# Designing a minibinder against a bacterial Mini-circle protein

The target was the Mini-circle protein from bacteria.

Target sequence: MATDDHRVSRDDAEPAKGGPAGAARWAAYLDWVRADLAATVLALPEERRRTTLVPSGWTPIELLSHVLHMEQRWFVWGFLGDSVDDPWGDWTVDEPWDEAADGRWVVADDVTAEQLVERLERIGERTRGVLRGFPLDATAAPGGRFADDPPTLEWICFHVLAEYARHAGHLDIAVELGDVRSA

Starting binder sequence: MLSEKAIEKFKRSLEIQKFVVKNSGFPPKKFKQALIDTYEALDEVSGGDKELIKEVLSIIEEVF

The predicted pose of the binder on its target:
């Protein structure tokens, strides 16, 4: 893995400044942040993937499960309106927005980061298909996550990109903190 | 002190967040404050490494 900023190269995989506009650019940026977050988790030694790195108590593998469920909730269950198995499977509860539920993120002991990355890659394929198949101003389909006030595809893209960026930045700093403490 | 690679990656994540805030209608001051609060909470994890947290916050101020 390249670690020297002096050698910053095209392999950073950030979409080109002059690349195609619109849905293709959205797909490229979502692919980039998704892959970057997954690679950061996979670069950790096995024991650190399940170690709490932040005050909230989540572990890197729990973050990985969260982002894959989050993307599925927005693009598959949300935008397409397709049913999904266990749409809140990243949480200990089915209504994580309810403070009384006292939910937290969870990953079963026998689930590996590699398995979650494979699932995340399949969700990414679904997202790319959505962005190829619909205009950005299309509204989310009924019958899934949304009822009376469905968002547009582009609004979903902004939300998902923001969430990936926040989580990726937080993870990067938490990993750095873990490295400093270990030294 | 953050490595040069970590600084570069962190700045890129912040630039993405800045772009989203600018183009989505999120309240920019509220978003920035929530971001600052998130990283200030890492102080307990750092074991008192306030220099690293100060470095993170200064990078946030530079970008935003």
């Amino acid at each position: 893995m390249a670690t020297d900023d002096h050698r910053v190269s095209r392999d950073d995989a950030e979409p080109a400044k002059g690349g195609p506009a619109g849905a293709a650019r959205w797909a490229a940026y979502l692919d980039w942040v998704r892959a970057d977050l997954a690679a950061t988790v996979l670069a950790l030694p096995e024991e650190r993937r399940r170690t709490t790195l932040v005050p909230s108590g989540w572990t890197p593998i729990e973050l990985l499960s969260h982002v894959l469920h989050m993307e599925q909730r927005w693009f598959v269950w949300g935008f397409l309106g397709d049913s999904v198995d266990d749409p809140w499977g990243d949480w200990t509860v089915d209504e994580p927005w309810d403070e009384a539920a006292d939910g937290r993120w969870v990953v079963a002991d026998d689930v590996t980061a590699e398995q979650l990355v494979e699932r995340l890659e399949r969700i990414g394929e679904r997202t790319r298909g959505v962005l190829r198949g619909f205009p950005l101003d299309a509204t989310a389909a009924p019958g899934g996550r949304f009822a009376d006030d469905p968002p547009t595809l582009e609004w979903i893209c902004f939300h998902v990109l923001a969430e990936y960026a926040r989580h990726a930045g937080h993870l990067d700093i938490a990993v750095e903190l873990g490295d400093v403490r270990s030294a | 002190m953050l490595s040069e690679k970590a600084i570069e990656k962190f700045k890129r994540s912040l630039e993405i967040q800045k772009f989203v805030v600018k183009n989505s209608g999120f309240p920019p001051k509220k978003f920035k404050q929530a971001l600052i609060d998130t990283y200030e909470a890492l102080d307990e994890v750092s074991g008192g490494d306030k220099e690293l947290i100060k470095e993170v916050l200064s990078i946030i101020e530079e970008v935003f």

Every structure and outcome described here is a prediction, and none rests on a binding experiment.

## The binder's first and second helices

The first candidate carried F10->Q/V20->F, and its predicted binding was weaker than that of the starting design. In binder helix 1, F10 had rested on the target's G169 and I173, and V20 on the target's F158, L161 and A162. The candidate could not be placed reliably. Glutamine may have given up a useful nonpolar contact, or phenylalanine may have overfilled a space suited to valine.

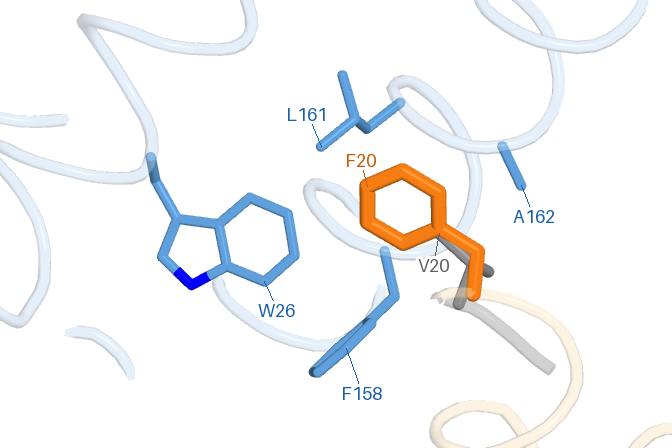
V20->F near the target's F158, L161 and A162, with the old side chain gray, the new one orange and target residues blue. In every panel, a dashed line is a polar contact in that particular model; the text follows the consensus of the predictions, so the two can differ.

N23->D/V45->L also weakened predicted binding. Binder N23 had lain against the target's F158, while V45, in helix 2, had touched the target's L53, V54 and P55. No dependable complex emerged. A negative charge beside an aromatic ring could have been costly, as could the changed shape at position 45.

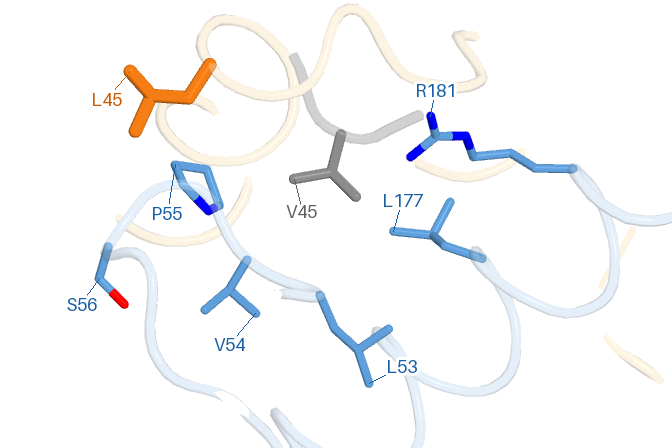
V45->L, overlaid on the earlier design's pose, near the target's L53, V54 and P55.

With E8->D/S13->H/A41->M, predicted binding was weaker, and the starting design remained the running best. Binder E8 and A41 had made no lasting contact, and S13 had only grazed the target's A165 and G169. The new binding geometry was uncertain. Alanine and glycine let a neighboring helix approach closely, so histidine may have lacked room.

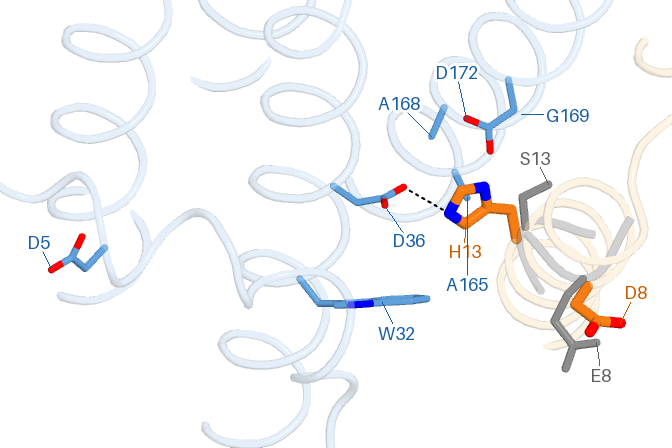
S13->H and E8->D with the target's A165, G169 and D172.

## Around the target's D36 and P55

K9->R/V45->F/L52->I strengthened predicted binding and became the running best, carrying all three replacements forward. Like the lysine before it, binder R9 formed salt bridges with the target's D36 and D172 and a hydrogen bond to T40. F45 kept the contacts with the target's L53, V54 and P55 and added T52, but lost a backbone hydrogen bond to R181. In helix 3, I52 stayed on the target's L177 and also reached V180.

Elsewhere, binder A6 met the target's E176, and binder R12 paired with the target's D36. Broader nonpolar packing and better charge pairing plausibly helped, but no single replacement could be credited.

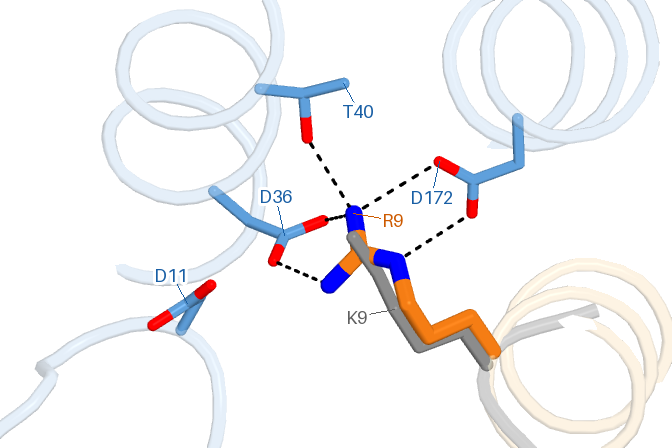
K9->R among the target's D11, D36, T40 and D172.

Predicted binding became much weaker with S3->Y/L42->V/F45->V. Binder S3 had made a backbone hydrogen bond to the target's E176, and L42 had fitted among the target's V54, H170, I173 and L177. The model found no convincing arrangement. Shrinking both 42 and 45, neighbors on one face of helix 2, may have left too little nonpolar surface there.

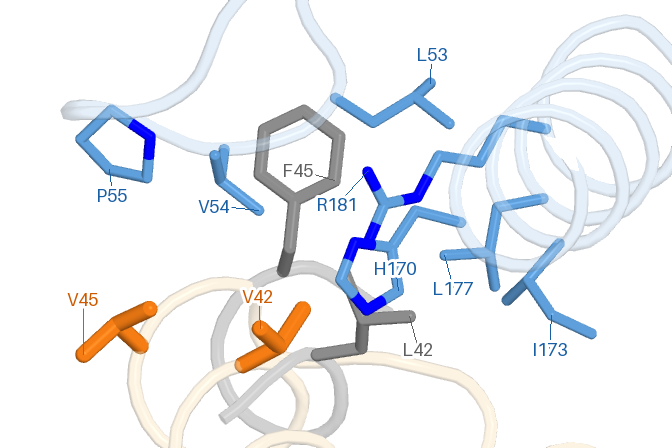
L42->V and F45->V near the target's V54, P55, H170, I173 and L177.

The candidate A41->I/S46->L was likewise predicted to bind much more weakly. Binder A41 had just brushed the target's P55, and S46, in the loop after helix 2, the target's R181. Such light contacts said little about the cause, and there was no trustworthy new pose to inspect.

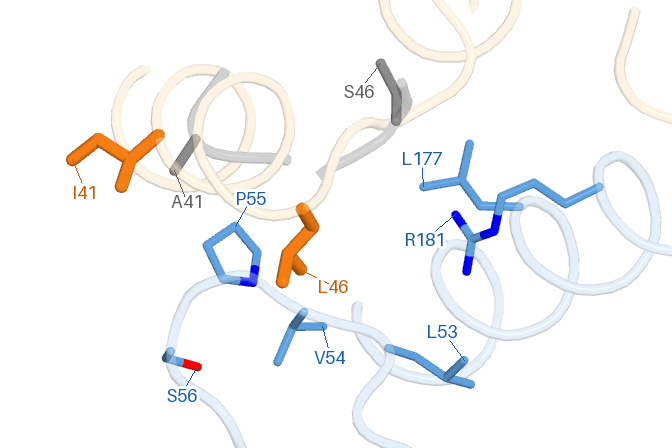
S46->L and A41->I, overlaid on the earlier design's pose, near the target's P55, L177 and R181.

## Helix 1 and the edges of the interface

R9->M/R12->F left predicted binding far weaker than in the running best. Binder R9 had paired with the target's D36 and D172, while R12 had paired with D36 and leaned on the target's W32. The complex was no longer well defined. Neither new side chain could form a salt bridge, so the acidic patch probably lost its partners.

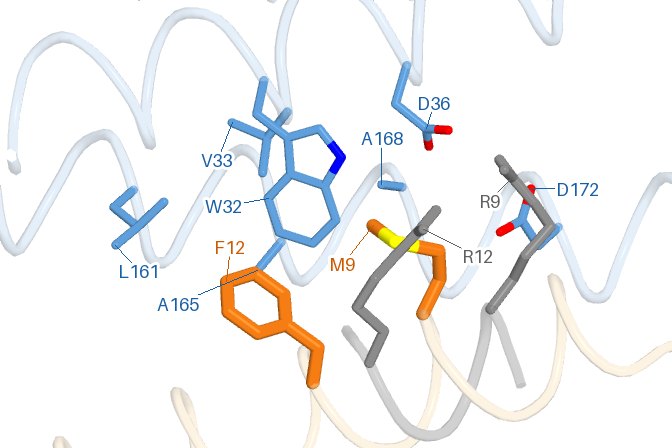
R9->M and R12->F beside the target's W32, D36 and D172.

For R12->I/F19->L, predicted binding was again much weaker, with no reliable placement. R9 was retained, but isoleucine could not reproduce the pairing of binder R12 with the target's D36, and leucine removed a ring that had lain on the target's F158. Either loss could have mattered.

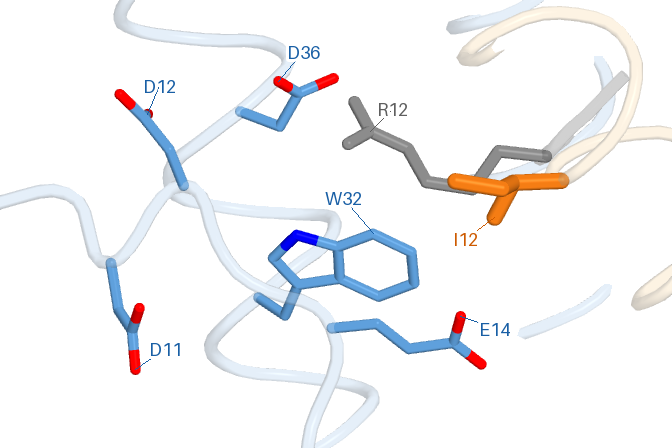
R12->I near the target's E14, W32 and D36.

L2->H/N23->W/F45->Y produced much weaker predicted binding. Binder L2 had covered the target's I173 and E176, N23 had touched the target's F158, and F45 had spanned the target's T52 through P55. The candidate's position was unresolved. Histidine and tyrosine brought polar groups to largely nonpolar contacts, and tryptophan added considerable bulk, leaving several possible causes.

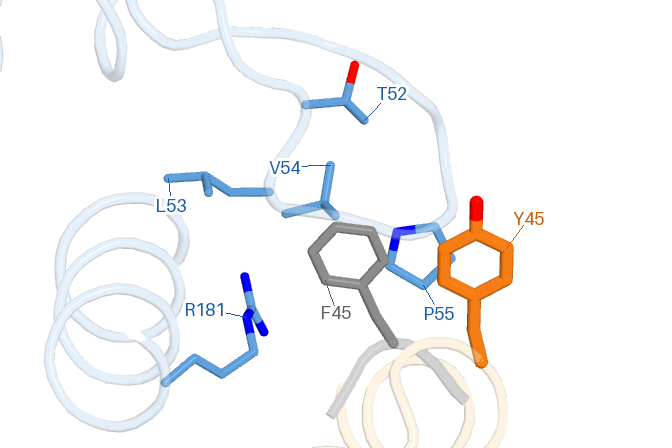
F45->Y, overlaid on the earlier design's pose, beside the target's T52, L53, V54 and P55.

Binding was predicted to be far weaker for A6->L/R9->F/L42->F. Phenylalanine at binder position 9 could offer no charge to the target's D36 and D172. The other replacements enlarged side chains already in contact, A6 with the target's E176 and L42 with the pocket around the target's I173. Crowding was possible, but the modelled complex was too uncertain to show it.

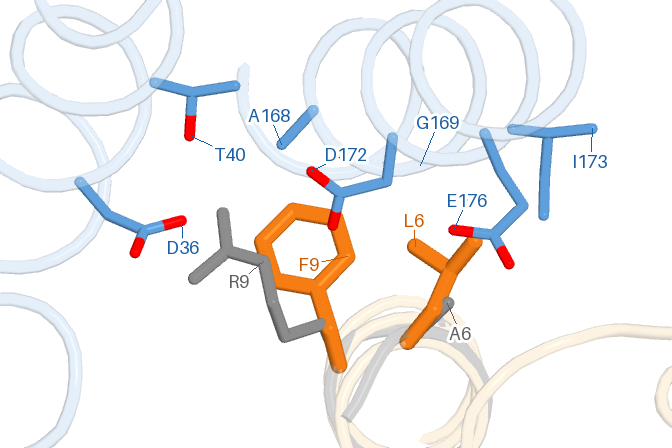
R9->F and A6->L, overlaid on the earlier design's pose, near the target's D36, D172 and E176.

L2->P/S46->V/D49->N greatly weakened predicted binding and gave no credible pose. Binder S46 and D49 had only skimmed the target's R181 and V180, respectively, whereas L2 had rested against the target's I173 and E176. Proline has a shorter reach than leucine and constrains the backbone, so it may have disturbed that contact.

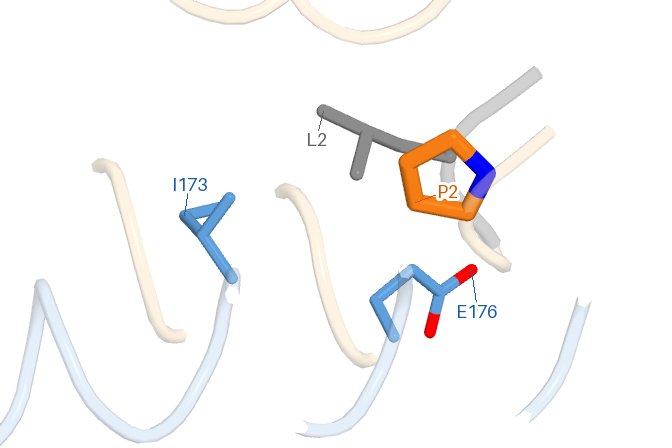
L2->P, overlaid on the earlier design's pose, beside the target's I173 and E176.

With R12->F/Q17->I, predicted binding was much weaker and the binder's placement doubtful. Binder Q17 had lain along the target's A165 and R166, where a branched, nonpolar side chain may have fitted poorly. Every candidate that made binder R12 nonpolar had fared badly, consistent with a role for its charge, although each carried another replacement too.

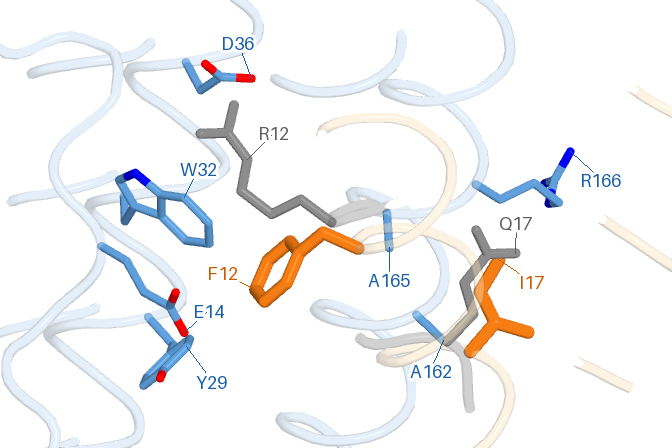
R12->F and Q17->I with the target's W32, D36, A165 and R166.

## The target's helix from G169 to V180

Y39->M/I52->A was predicted to bind far more weakly. In helix 2, binder Y39 had hydrogen-bonded to the backbone of the target's G169 and H170 while packing against H170 and I173. Methionine lacks both the ring and the hydroxyl, and alanine at 52 would scarcely reach the target's L177 and V180. No clear pose remained to separate these effects.

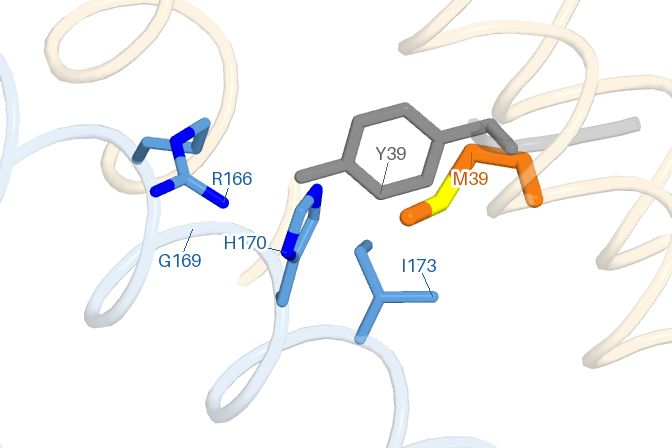
Y39->M near the target's G169, H170 and I173.

R9->K/I52->V made predicted binding much weaker, without a dependable structure. Both changes were conservative, and binder K9 had reached the target's D36 and D172 in the starting design. Arginine's broader charged group may have mattered, or valine may have been too short for the target's L177 and V180, but the contacts did not explain so large a drop.

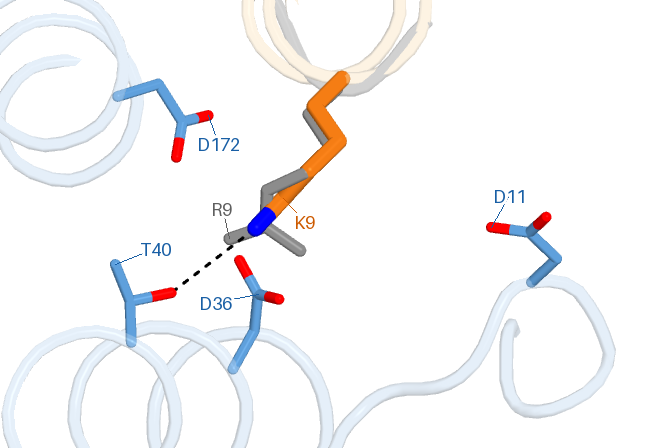
R9->K among the target's D11, D36, T40 and D172.

With V21->E/L42->I, predicted binding was much stronger, and both replacements joined the running best. Binder position 21 made no persistent contact before or after. I42 kept the target's V54 and gained P55, but left H170, I173 and L177.

The changes extended well beyond those sites. Binder R12 switched from the target's D36 to E14, and binder F26 settled against the target's W155 and F158. Binder V20 lost the target's L161, and Y39 lost its hydrogen bond to the backbone of the target's G169. The binder may have seated itself differently, gaining aromatic packing, though which replacement was responsible remained unknown.

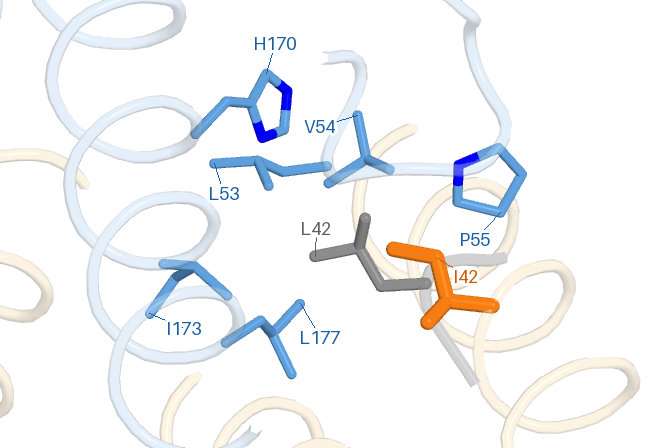
L42->I among the target's V54, P55, H170, I173 and L177.

## The binder's loops and the target's R166

S24->T/L35->E/S46->Q gave far weaker predicted binding than the new running best. Binder T24 touched the target's F158 as serine had. Where L35 had grazed the target's H170, E35 hydrogen-bonded to it and formed a salt bridge with R166. Q46, reaching beyond serine's light touch on R181, hydrogen-bonded to the backbone of the target's L53, A174 and G178 and lay against L177.

However, binder R9, F10 and I16 lost their packing on the target's D172, G169 and W32, respectively. The new polar contacts may have come at the expense of the fit along helix 1.

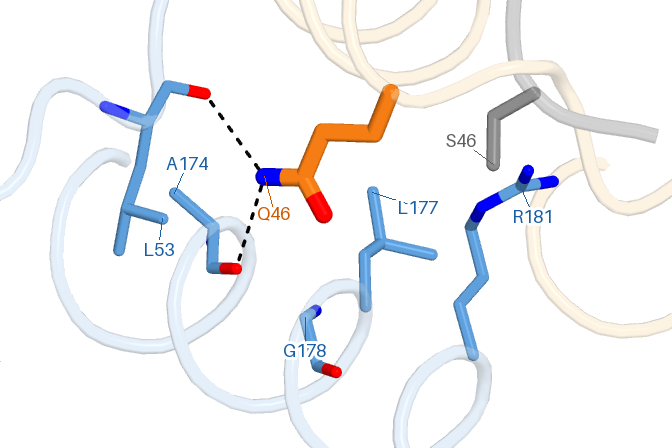
S46->Q near the target's L53, A174, L177, G178 and R181, with the old binder overlaid on the new pose.

Predicted binding was much weaker with N23->W/F26->W. Binder N23 had touched the target's F158, and F26, in the loop after helix 1, had nestled against the target's W155, F158 and H159. The candidate had no well-supported pose. Two tryptophans so close together may have been too bulky for this aromatic patch.

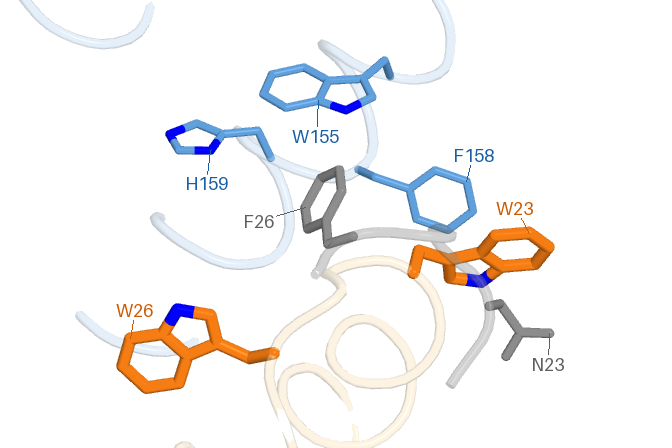
F26->W and N23->W, overlaid on the earlier design's pose, near the target's W155, F158 and H159.

T38->D/S46->Q left predicted binding essentially unchanged, and neither replacement was kept. Binder T38 had only brushed the target's H170, whereas D38 hydrogen-bonded to it and paired with R166. Q46 made a backbone hydrogen bond to the target's R181. Binder V20 regained the target's L161, and Y39 traded its hydrogen bond to the target's H170 side chain for bonds to the backbone of G169 and H170. Polar groups must shed water to pair, which may have offset the gains.

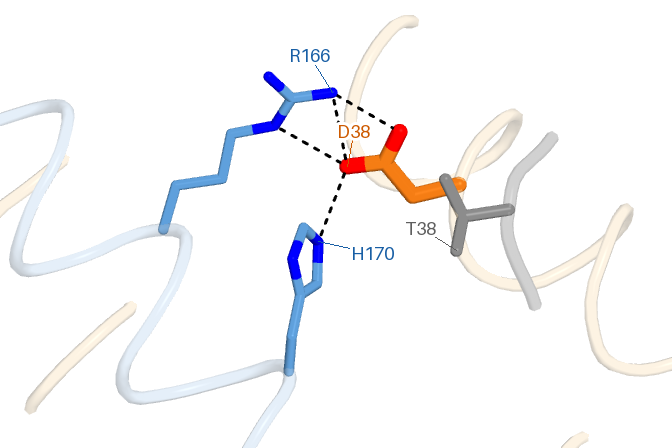
T38->D beside the target's R166 and H170.

## What this target wants from a binder

The best design overall carried K9->R/V21->E/L42->I/V45->F/L52->I. Its predicted binding was much stronger than the starting design's, and its interface was modelled with confidence.

Final binder sequence: MLSEKAIERFKRSLEIQKFVEKNSGFPPKKFKQALIDTYEAIDEFSGGDKEIIKEVLSIIEEVF

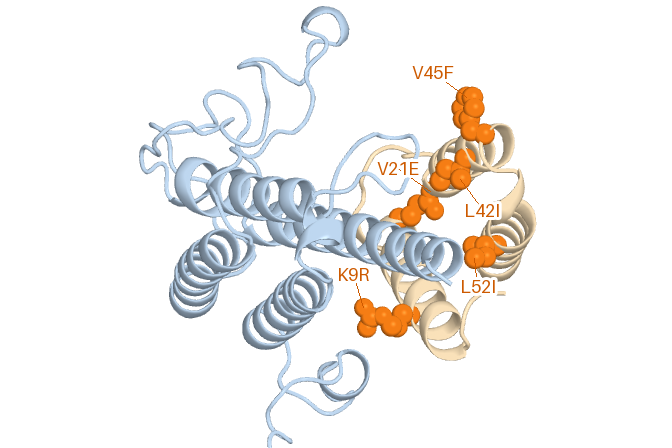
The whole final complex, with the target pale blue, the binder pale orange and side chains that differ from the start as orange spheres.

The predictions favored arginine at binder positions 9 and 12, facing the target's acidic D36, D172 and E14. Along helix 1 they favored nonpolar packing, with F10 on the target's G169 and I173, I16 on W32, L161 and A165, and V20 on F158 and A162. Binder F19 and F26 supplied rings for the target's aromatic patch around F158.

On the remaining helices, the favored binder residues were Y39 for packing and hydrogen bonding at the target's H170, I42 and F45 against the target's P55, and I52 against the target's L177 and V180. Binder L2 and V56 added nonpolar cover for the target's I173.

The predictions argued against removing the charge at 9 or 12, shortening 52, or adding bulk at 13, 20, 23 or 26. New salt bridges to the target's R166 came with no net gain. Because replacements were always tested in groups, these preferences were inferences from combinations, and none was established for a position alone.